# Side-chain replacements in a minibinder for 5-formyltetrahydrofolate cyclo-ligase

The target is 5-formyltetrahydrofolate cyclo-ligase from *Jeotgalibacillus*, an enzyme of folate metabolism.

Target sequence: MDKKSIRLQMQDQLKNLPEQKKIYYTETIQRKIMAGSEWQQSEVIAITISRGSEIDTIALITAALNQGKKICVPRCEPATKTLFFHYITSLEDAKPSFYGLLEPKAHLPLADKSEIDLVVVPGLAFSRSGYRIGFGGGYYDRFLKDYTGQSISMAYSFQVIHEVFAESFDIPVMKIFTEEELITGSALL

Much of its site consists of loops, which present the aromatic residues Phe98, Tyr99 and Phe135. Charged residues at the site include Arg7, Lys15, Arg51, Glu54 and Lys81. The binder is a helical protein of 63 residues.

Starting design: EDDLYRQREIIQVLDEKDLDLFFRAFEEFKATGVVSPEYEAFLATLPPEDQAVMRRVVKMVLQ

Predicted starting complex, target first:
């Protein structure tokens, strides 16, 4: 099986996840994250605003803002395959982009990479070592290369698979939070 | 129906080579207002449903 087949399979499984299971799994994952030291010690959190069948990040964003934490969200720059994170103070600060993300308005303050205490990294599939099959183009791998803060991912247990075909420049996340367990990636072992 | 989100779902499952082609060709289209032969050829490889979504996004850009 190759990366494309895994992406298609995961996309299908996400779309077909029954709503009641989705609610239960995401609430469980979110509680585990908010109880963790990575969340509790962070003042600035980088996170995507979820859409559609994506694992829900809205409650985490809302909770962070209510706790006085700062949230920054990514904007893609395809010419350089770079993510730029901008601070938001409400979900209305982001609009749909032609690449389908809810992206921050470009005039909003940039979050320098060194300011970000915790990044919540998205993916379609994950290995137990913390490697990901994601959107493609290596945007988060490029971001993580010189990032010195904490990195975690949210995943349903079915997104954790044996083989993700990690390449030499891929960078694993430190921890993966699922409804069933907390997985410590190879970077922390 | 959110055509922008549906486009994301389509490009999310592309391999690296096709994703690079999409970004390059789509950025060129946004800058010039012209669908290049390369982008047209790429669109033609997609399933009819996906092709229709992405052609609707093309029309959206031209507004």
């Amino acid at each position: 099986m190759d990366k494309k087949s895994i992406r298609l399979q995961m996309q299908d499984q996400l779309k077909n996840l029954p709503e009641q299971k989705k609610i239960y799994y995401t609430e469980t994952i979110q509680r585990k994250i908010m109880a963790g030291s990575e969340w509790q010690q962070s003042e600035v959190i980088a996170i995507t605003i979820s859409r559609g069948s994506e694992i829900d990040t809205i409650a985490l964003i809302t909770a962070a803002l209510n706790q006085g934490k700062k949230i920054c969200v990514p904007r893609c720059e395809p010419a350089t395959k770079t993510l730029f994170f901008h601070y938001i103070t409400s979900l209305e600060d982001a609009k749909p982009s032609f690449y389908g993300l809810l992206e921050p308005k470009a005039h909003l303050p940039l979050a320098d990479k060194s300011e970000i205490d915790l990044v919540v990294v998205p993916g379609l599939a994950f290995s137990r070592s913390g490697y990901r099959i994601g959107f493609g183009g290596g945007y988060y791998d490029r971001f993580l290369k010189d990032y010195t803060g904490q990195s975690i991912s949210m995943a349903y247990s079915f997104q954790v698979i044996h083989e993700v075909f990690a390449e030499s420049f891929d960078i694993p996340v430190m921890k993966i939070f699922t409804e069933e367990e907390l997985i410590t990636g190879s970077a922390l072992l | 129906e959110d055509d922008l989100y549906r486009q994301r779902e389509i490009i999310q499952v592309l391999d690296e080579k096709d994703l690079d082609l999409f970004f390059r060709a789509f950025e060129e289209f946004k800058a010039t207002g012209v669908v290049s032969p390369e982008y047209e050829a790429f669109l033609a490889t997609l399933p009819p449903e996906d092709q229709a979504v992405m052609r609707r996004v093309v029309k959206m850009v031209l507004q």

All structures and binding outcomes here are computed predictions, not experimental measurements. Each mutant is made from, and compared with, the running best, initially the starting design.

## R8K + L19K

Predicted binding is weaker. Binder Lys8 keeps the arginine's salt bridge to target Glu54. Lys19 hydrogen-bonds to the backbone of target Phe135, but gives up leucine's packing against Phe135 and Gly136 and lies near the positive Arg7. Lost packing and repulsion at position 19 are plausible causes, though neither replacement is isolated.

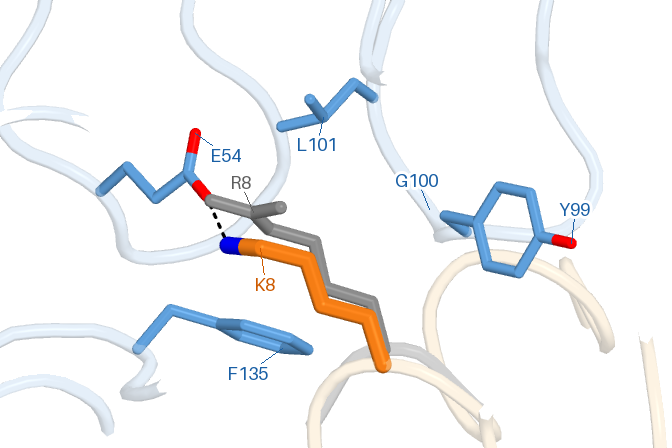
R8K near target Glu54 and Phe135, with the old side chain gray, the new one orange and target residues blue. Only one of the repeated predictions is pictured each time, with dashes for its possible hydrogen bonds; a bond that most other predictions lack is treated as absent in the text.

## R6D + L14Q

Predicted affinity decreases sharply. Originally, binder Arg6 sits near the like-charged target Lys15, and loop residue Leu14 only grazes target Arg7. Aspartate might seem a better neighbor for lysine, but the mutant cannot be placed reliably on the target, so contacts do not explain the loss.

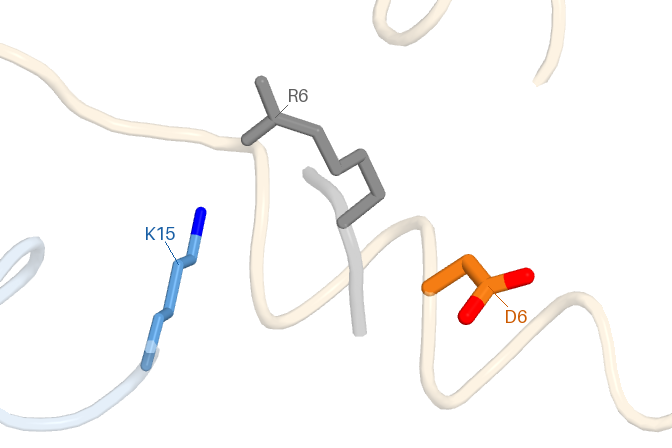
R6D near target Lys15, with the mutant superimposed on the earlier design's pose.

## R8D + Q12F

This mutant is less likely to bind, by the model. In binder helix 1, Asp8 loses the salt bridge to target Glu54. Phe12 still rests against target Leu124 and Phe135 but cannot make glutamine's hydrogen bond to Gln11. Either lost polar interaction could contribute.

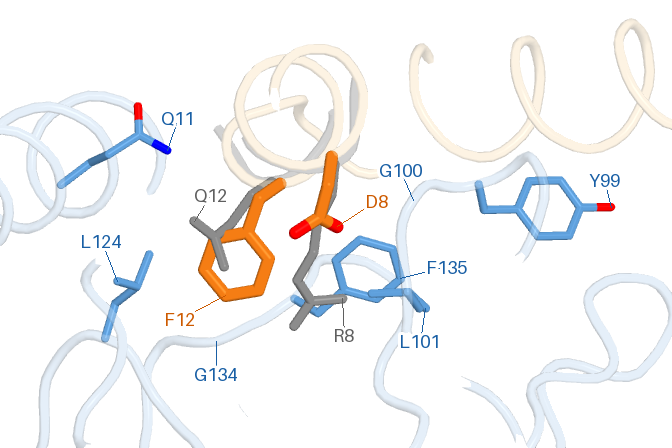
R8D + Q12F with target Gln11, Gly100, Leu124 and Phe135.

## E1Y

Predicted binding is about the same. The binder's terminal glutamate has no steady partner, whereas tyrosine lies against target Gly52. That contact apparently adds little, and the replacement is not kept.

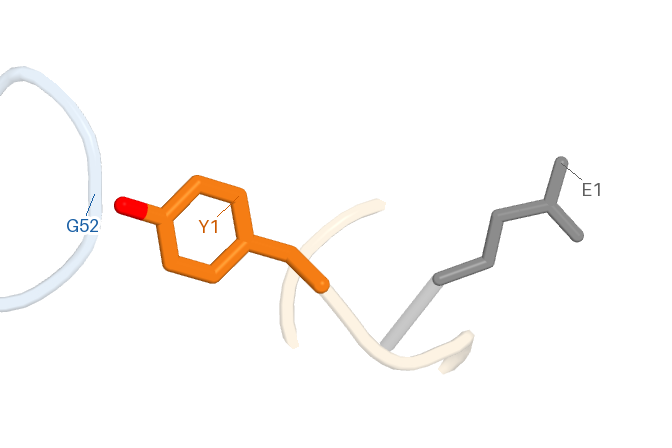
E1Y beside target Gly52.

## E9G + E27R

With this pair, predicted affinity decreases. Binder Gly9 retains a backbone hydrogen bond to target Gln11 but loses the salt bridge to Lys15; glycine also tends to destabilize helices. In helix 2, Arg27 gives up glutamate's contact with target Pro78 and hydrogen bond to Tyr99. This mutant alone cannot separate the effects.

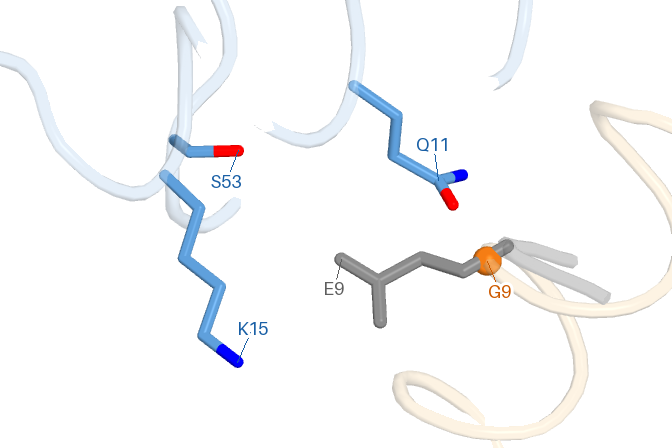
E9G with target Gln11, Lys15 and Ser53.

## K30M

Predicted affinity is essentially unchanged. Methionine in binder helix 2 leans on target Phe98, as lysine does, while contacts elsewhere are both gained and lost. The starting design remains the running best.

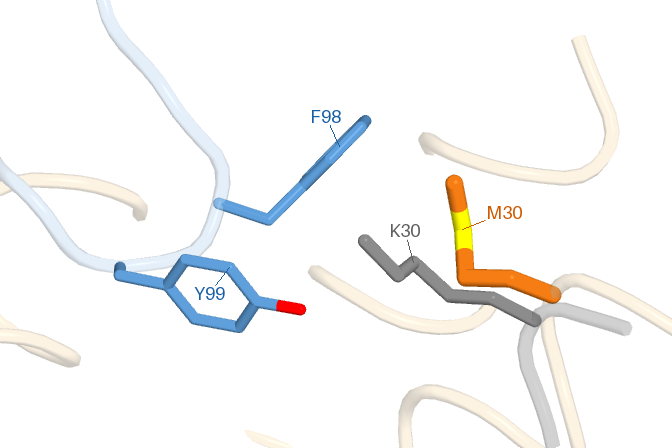
K30M beside target Phe98 and Tyr99.

## E27R

Alone, this replacement leaves predicted binding about level and is not kept. Binder Arg27 merely brushes target Glu77 and Ala79, so glutamate's contacts with Pro78 and Tyr99 appear dispensable here. By inference, the loss with E9G + E27R depends mainly on E9G.

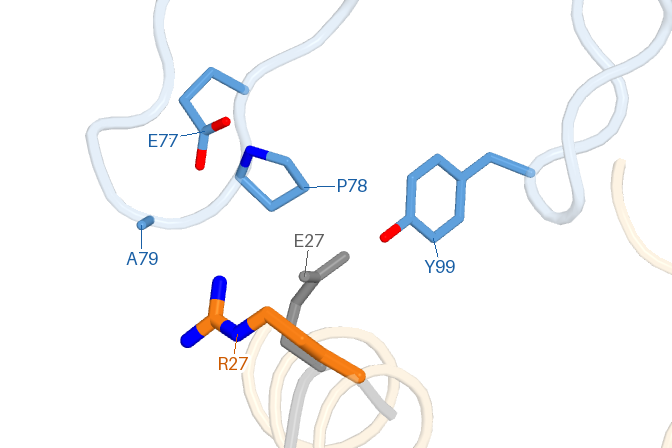
E27R with target Glu77, Pro78, Ala79 and Tyr99.

## R8Y

Predicted binding is stronger. Binder Tyr8 exchanges the salt bridge to target Glu54 for a hydrogen bond and packs against Glu54, Gly100 and Phe135. Its ring probably fits these loops well while its hydroxyl preserves a polar link. The gain comes despite a lost salt bridge between binder Asp2 and target Arg51. This mutant becomes the running best.

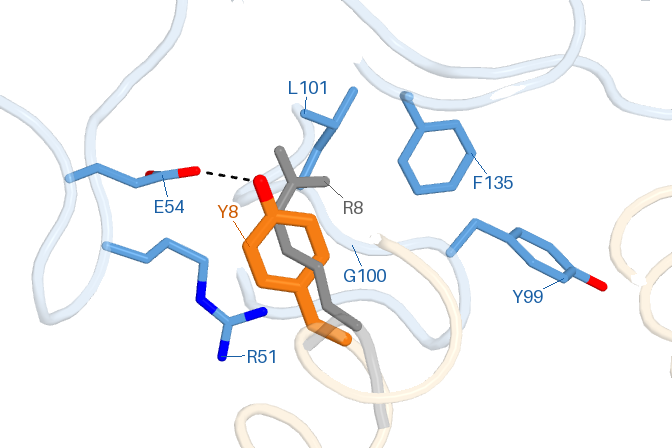
R8Y among target Glu54, Gly100, Leu101 and Phe135.

## L19D

The mutant is less likely to bind, by the model. Leu19, in binder helix 2, covers target Phe135 and Gly136, whereas aspartate scarcely reaches Gly136 and Gly137. Together with the earlier mutant containing L19K, this suggests that the patch prefers a nonpolar side chain to either charge.

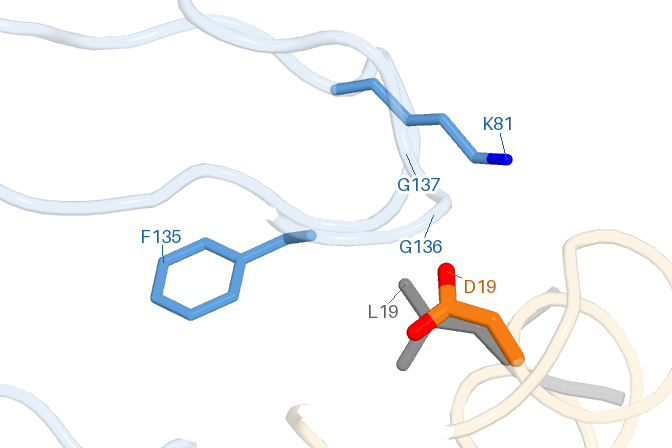
L19D near target Phe135, Gly136 and Gly137.

## D20S + F23S

Predicted affinity decreases with these two serines in helix 2. Binder Ser20 makes a hydrogen bond to target Lys81 in place of a salt bridge. Phe23 spans target Pro78, Tyr99, Phe135 and Tyr139, but Ser23 reaches only Tyr99. Both the lost charge pair and the reduced packing may matter.

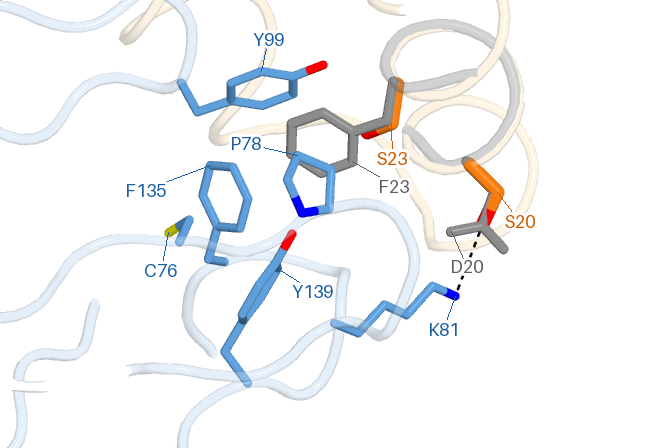
D20S + F23S with target Pro78, Lys81, Tyr99, Phe135 and Tyr139.

## L14F + K30E

There is little change in predicted binding. Binder Phe14, like leucine, only skims target Arg7 and Gly136. Lys30 has just a glancing contact with target Phe98 and Tyr99 in this background, so Glu30 probably forfeits little by losing it. Neither replacement is kept.

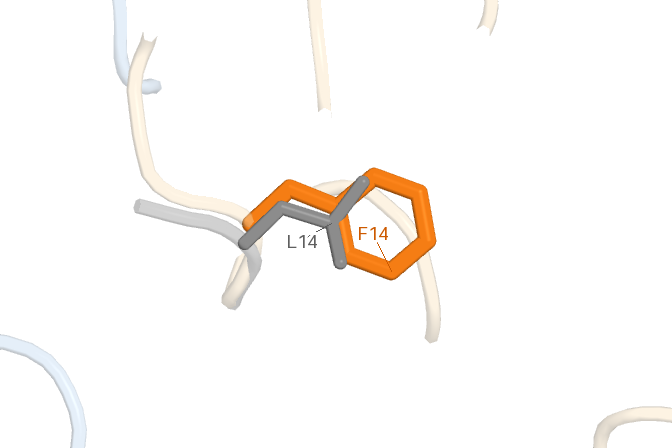
L14F, with no target residue close enough to be drawn.

## E1Y + K30M

Predicted affinity increases. Binder Tyr1 meets target Gly52, and Met30 turns lysine's marginal contact into packing against target Phe98 and Tyr99. Binder Gln7 also gains a hydrogen bond to the Tyr99 backbone. Each replacement is neutral alone in the starting design, so the benefit may depend on their combination, on Tyr8, or on both. The pair joins R8Y in the running best.

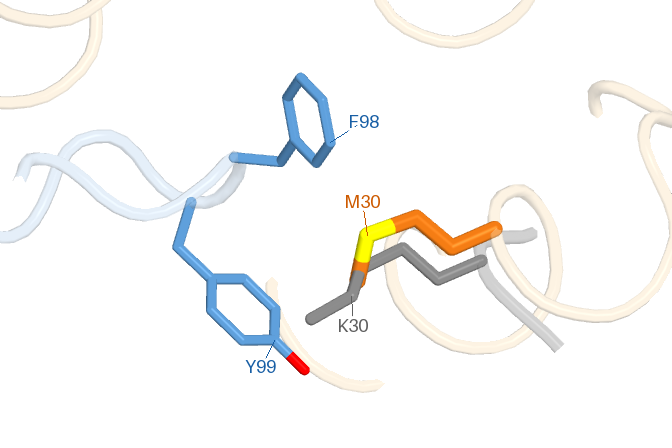
K30M with target Phe98 and Tyr99.

## E27D + V58H

The model makes this mutant more likely to bind. Binder Glu27 now hardly touches target Tyr99, whereas the shorter aspartate both packs against it and forms a hydrogen bond. Position 58, in helix 4, has no steady target contact before or after. The contacts point toward E27D, but an indirect effect of V58H cannot be excluded. Both are carried forward.

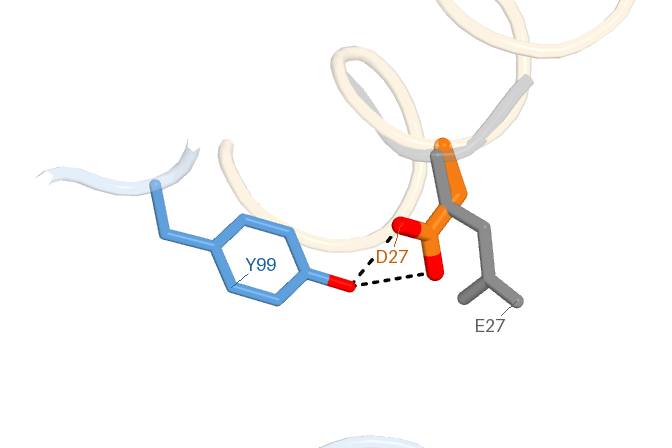
E27D beside target Tyr99.

## V13R + M30N

Predicted binding is much weaker. Binder Arg13 gains a hydrogen bond to target Gln11 but loses valine's packing against target Arg7. The shorter, polar Asn30 abandons methionine's contacts with target Phe98 and Tyr99. Reduced nonpolar contact at either position could be responsible.

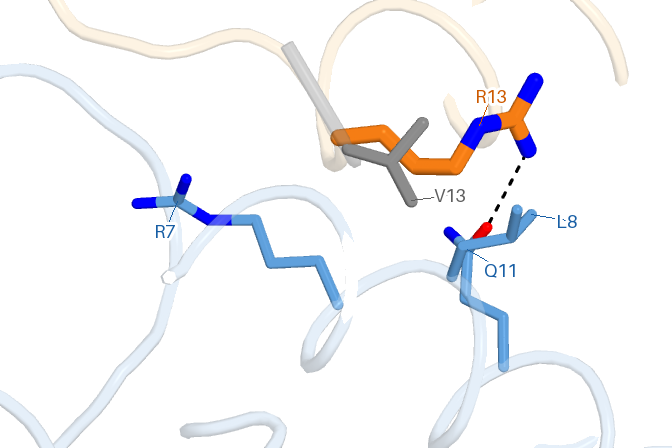
V13R with target Arg7, Leu8 and Gln11.

## M30K + V61A

A large decrease in predicted affinity follows. Unlike methionine, binder Lys30 holds no steady target contact. Ala61, in helix 4, still touches target Phe98 but offers less surface than valine. Both replacements plausibly leave this aromatic loop less covered, and their shares are unresolved.

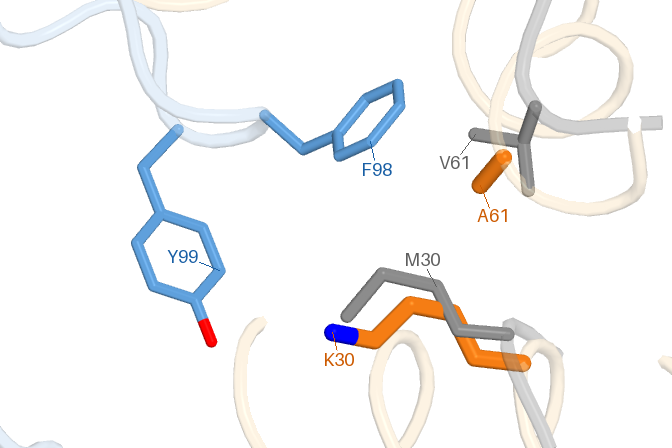
M30K + V61A near target Phe98 and Tyr99.

## F23M + D27W

By the model, this mutant is far less likely to bind. Binder Met23 keeps phenylalanine's contacts with target Pro78, Tyr99 and Phe135 but loses Leu101. Trp27, despite its size, makes little contact with target Tyr99 and lacks aspartate's hydrogen bond. Binder Gln7 also loses its bond to the Tyr99 backbone, suggesting a wider loosening around this loop. The running best stands.

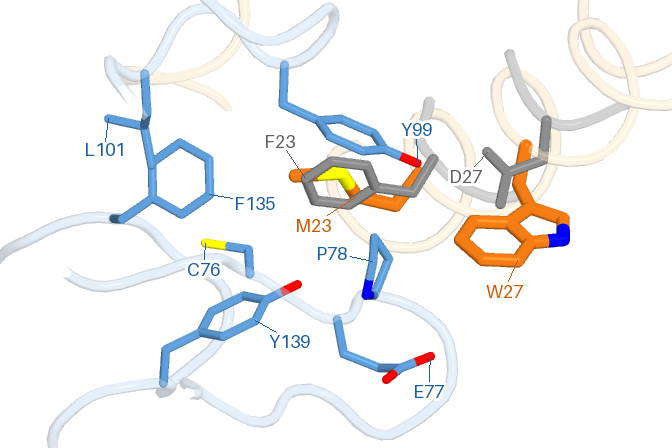
F23M + D27W with target Pro78, Tyr99, Leu101 and Phe135.

## E1Y + R8Y + E27D + K30M + V58H

The best design overall carries these five replacements. Its predicted binding is much stronger than that of the starting design, and its interface is modelled with confidence.

Final design: YDDLYRQYEIIQVLDEKDLDLFFRAFDEFMATGVVSPEYEAFLATLPPEDQAVMRRVHKMVLQ

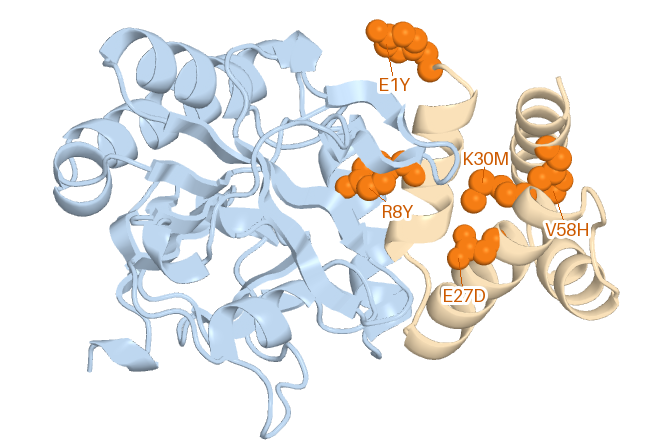
The final complex, with the target pale blue, the binder pale orange and side chains that differ from the start as orange spheres.

## What the target wants from a binder

The predictions favor broad nonpolar coverage of the target's aromatic loops. Binder Leu4, Phe22, Phe23, Phe26, Met30, Met60 and Val61 gather around target Phe98 and Tyr99, while binder Ile11, Leu19 and Phe23 cover target Phe135. The clearest single-replacement evidence supports tyrosine at position 8, combining packing with a hydrogen bond to target Glu54, and a hydrophobic residue at 19.

Polar partners complete the favored interface. Binder Glu9 pairs with target Lys15, and binder Glu16 and Asp20 with target Lys81. Binder Gln7 and Asp27 hydrogen-bond to the target's Tyr99 loop, and binder Gln12 to target Gln11.

The predictions argue against charge at binder position 19 and glycine at 9. Less certainly, because the replacements come in pairs, they discourage aspartate at 8, removing the ring at 23, and making 30 polar once methionine packs there. A replacement that appears neutral alone can still be worth testing in a new combination.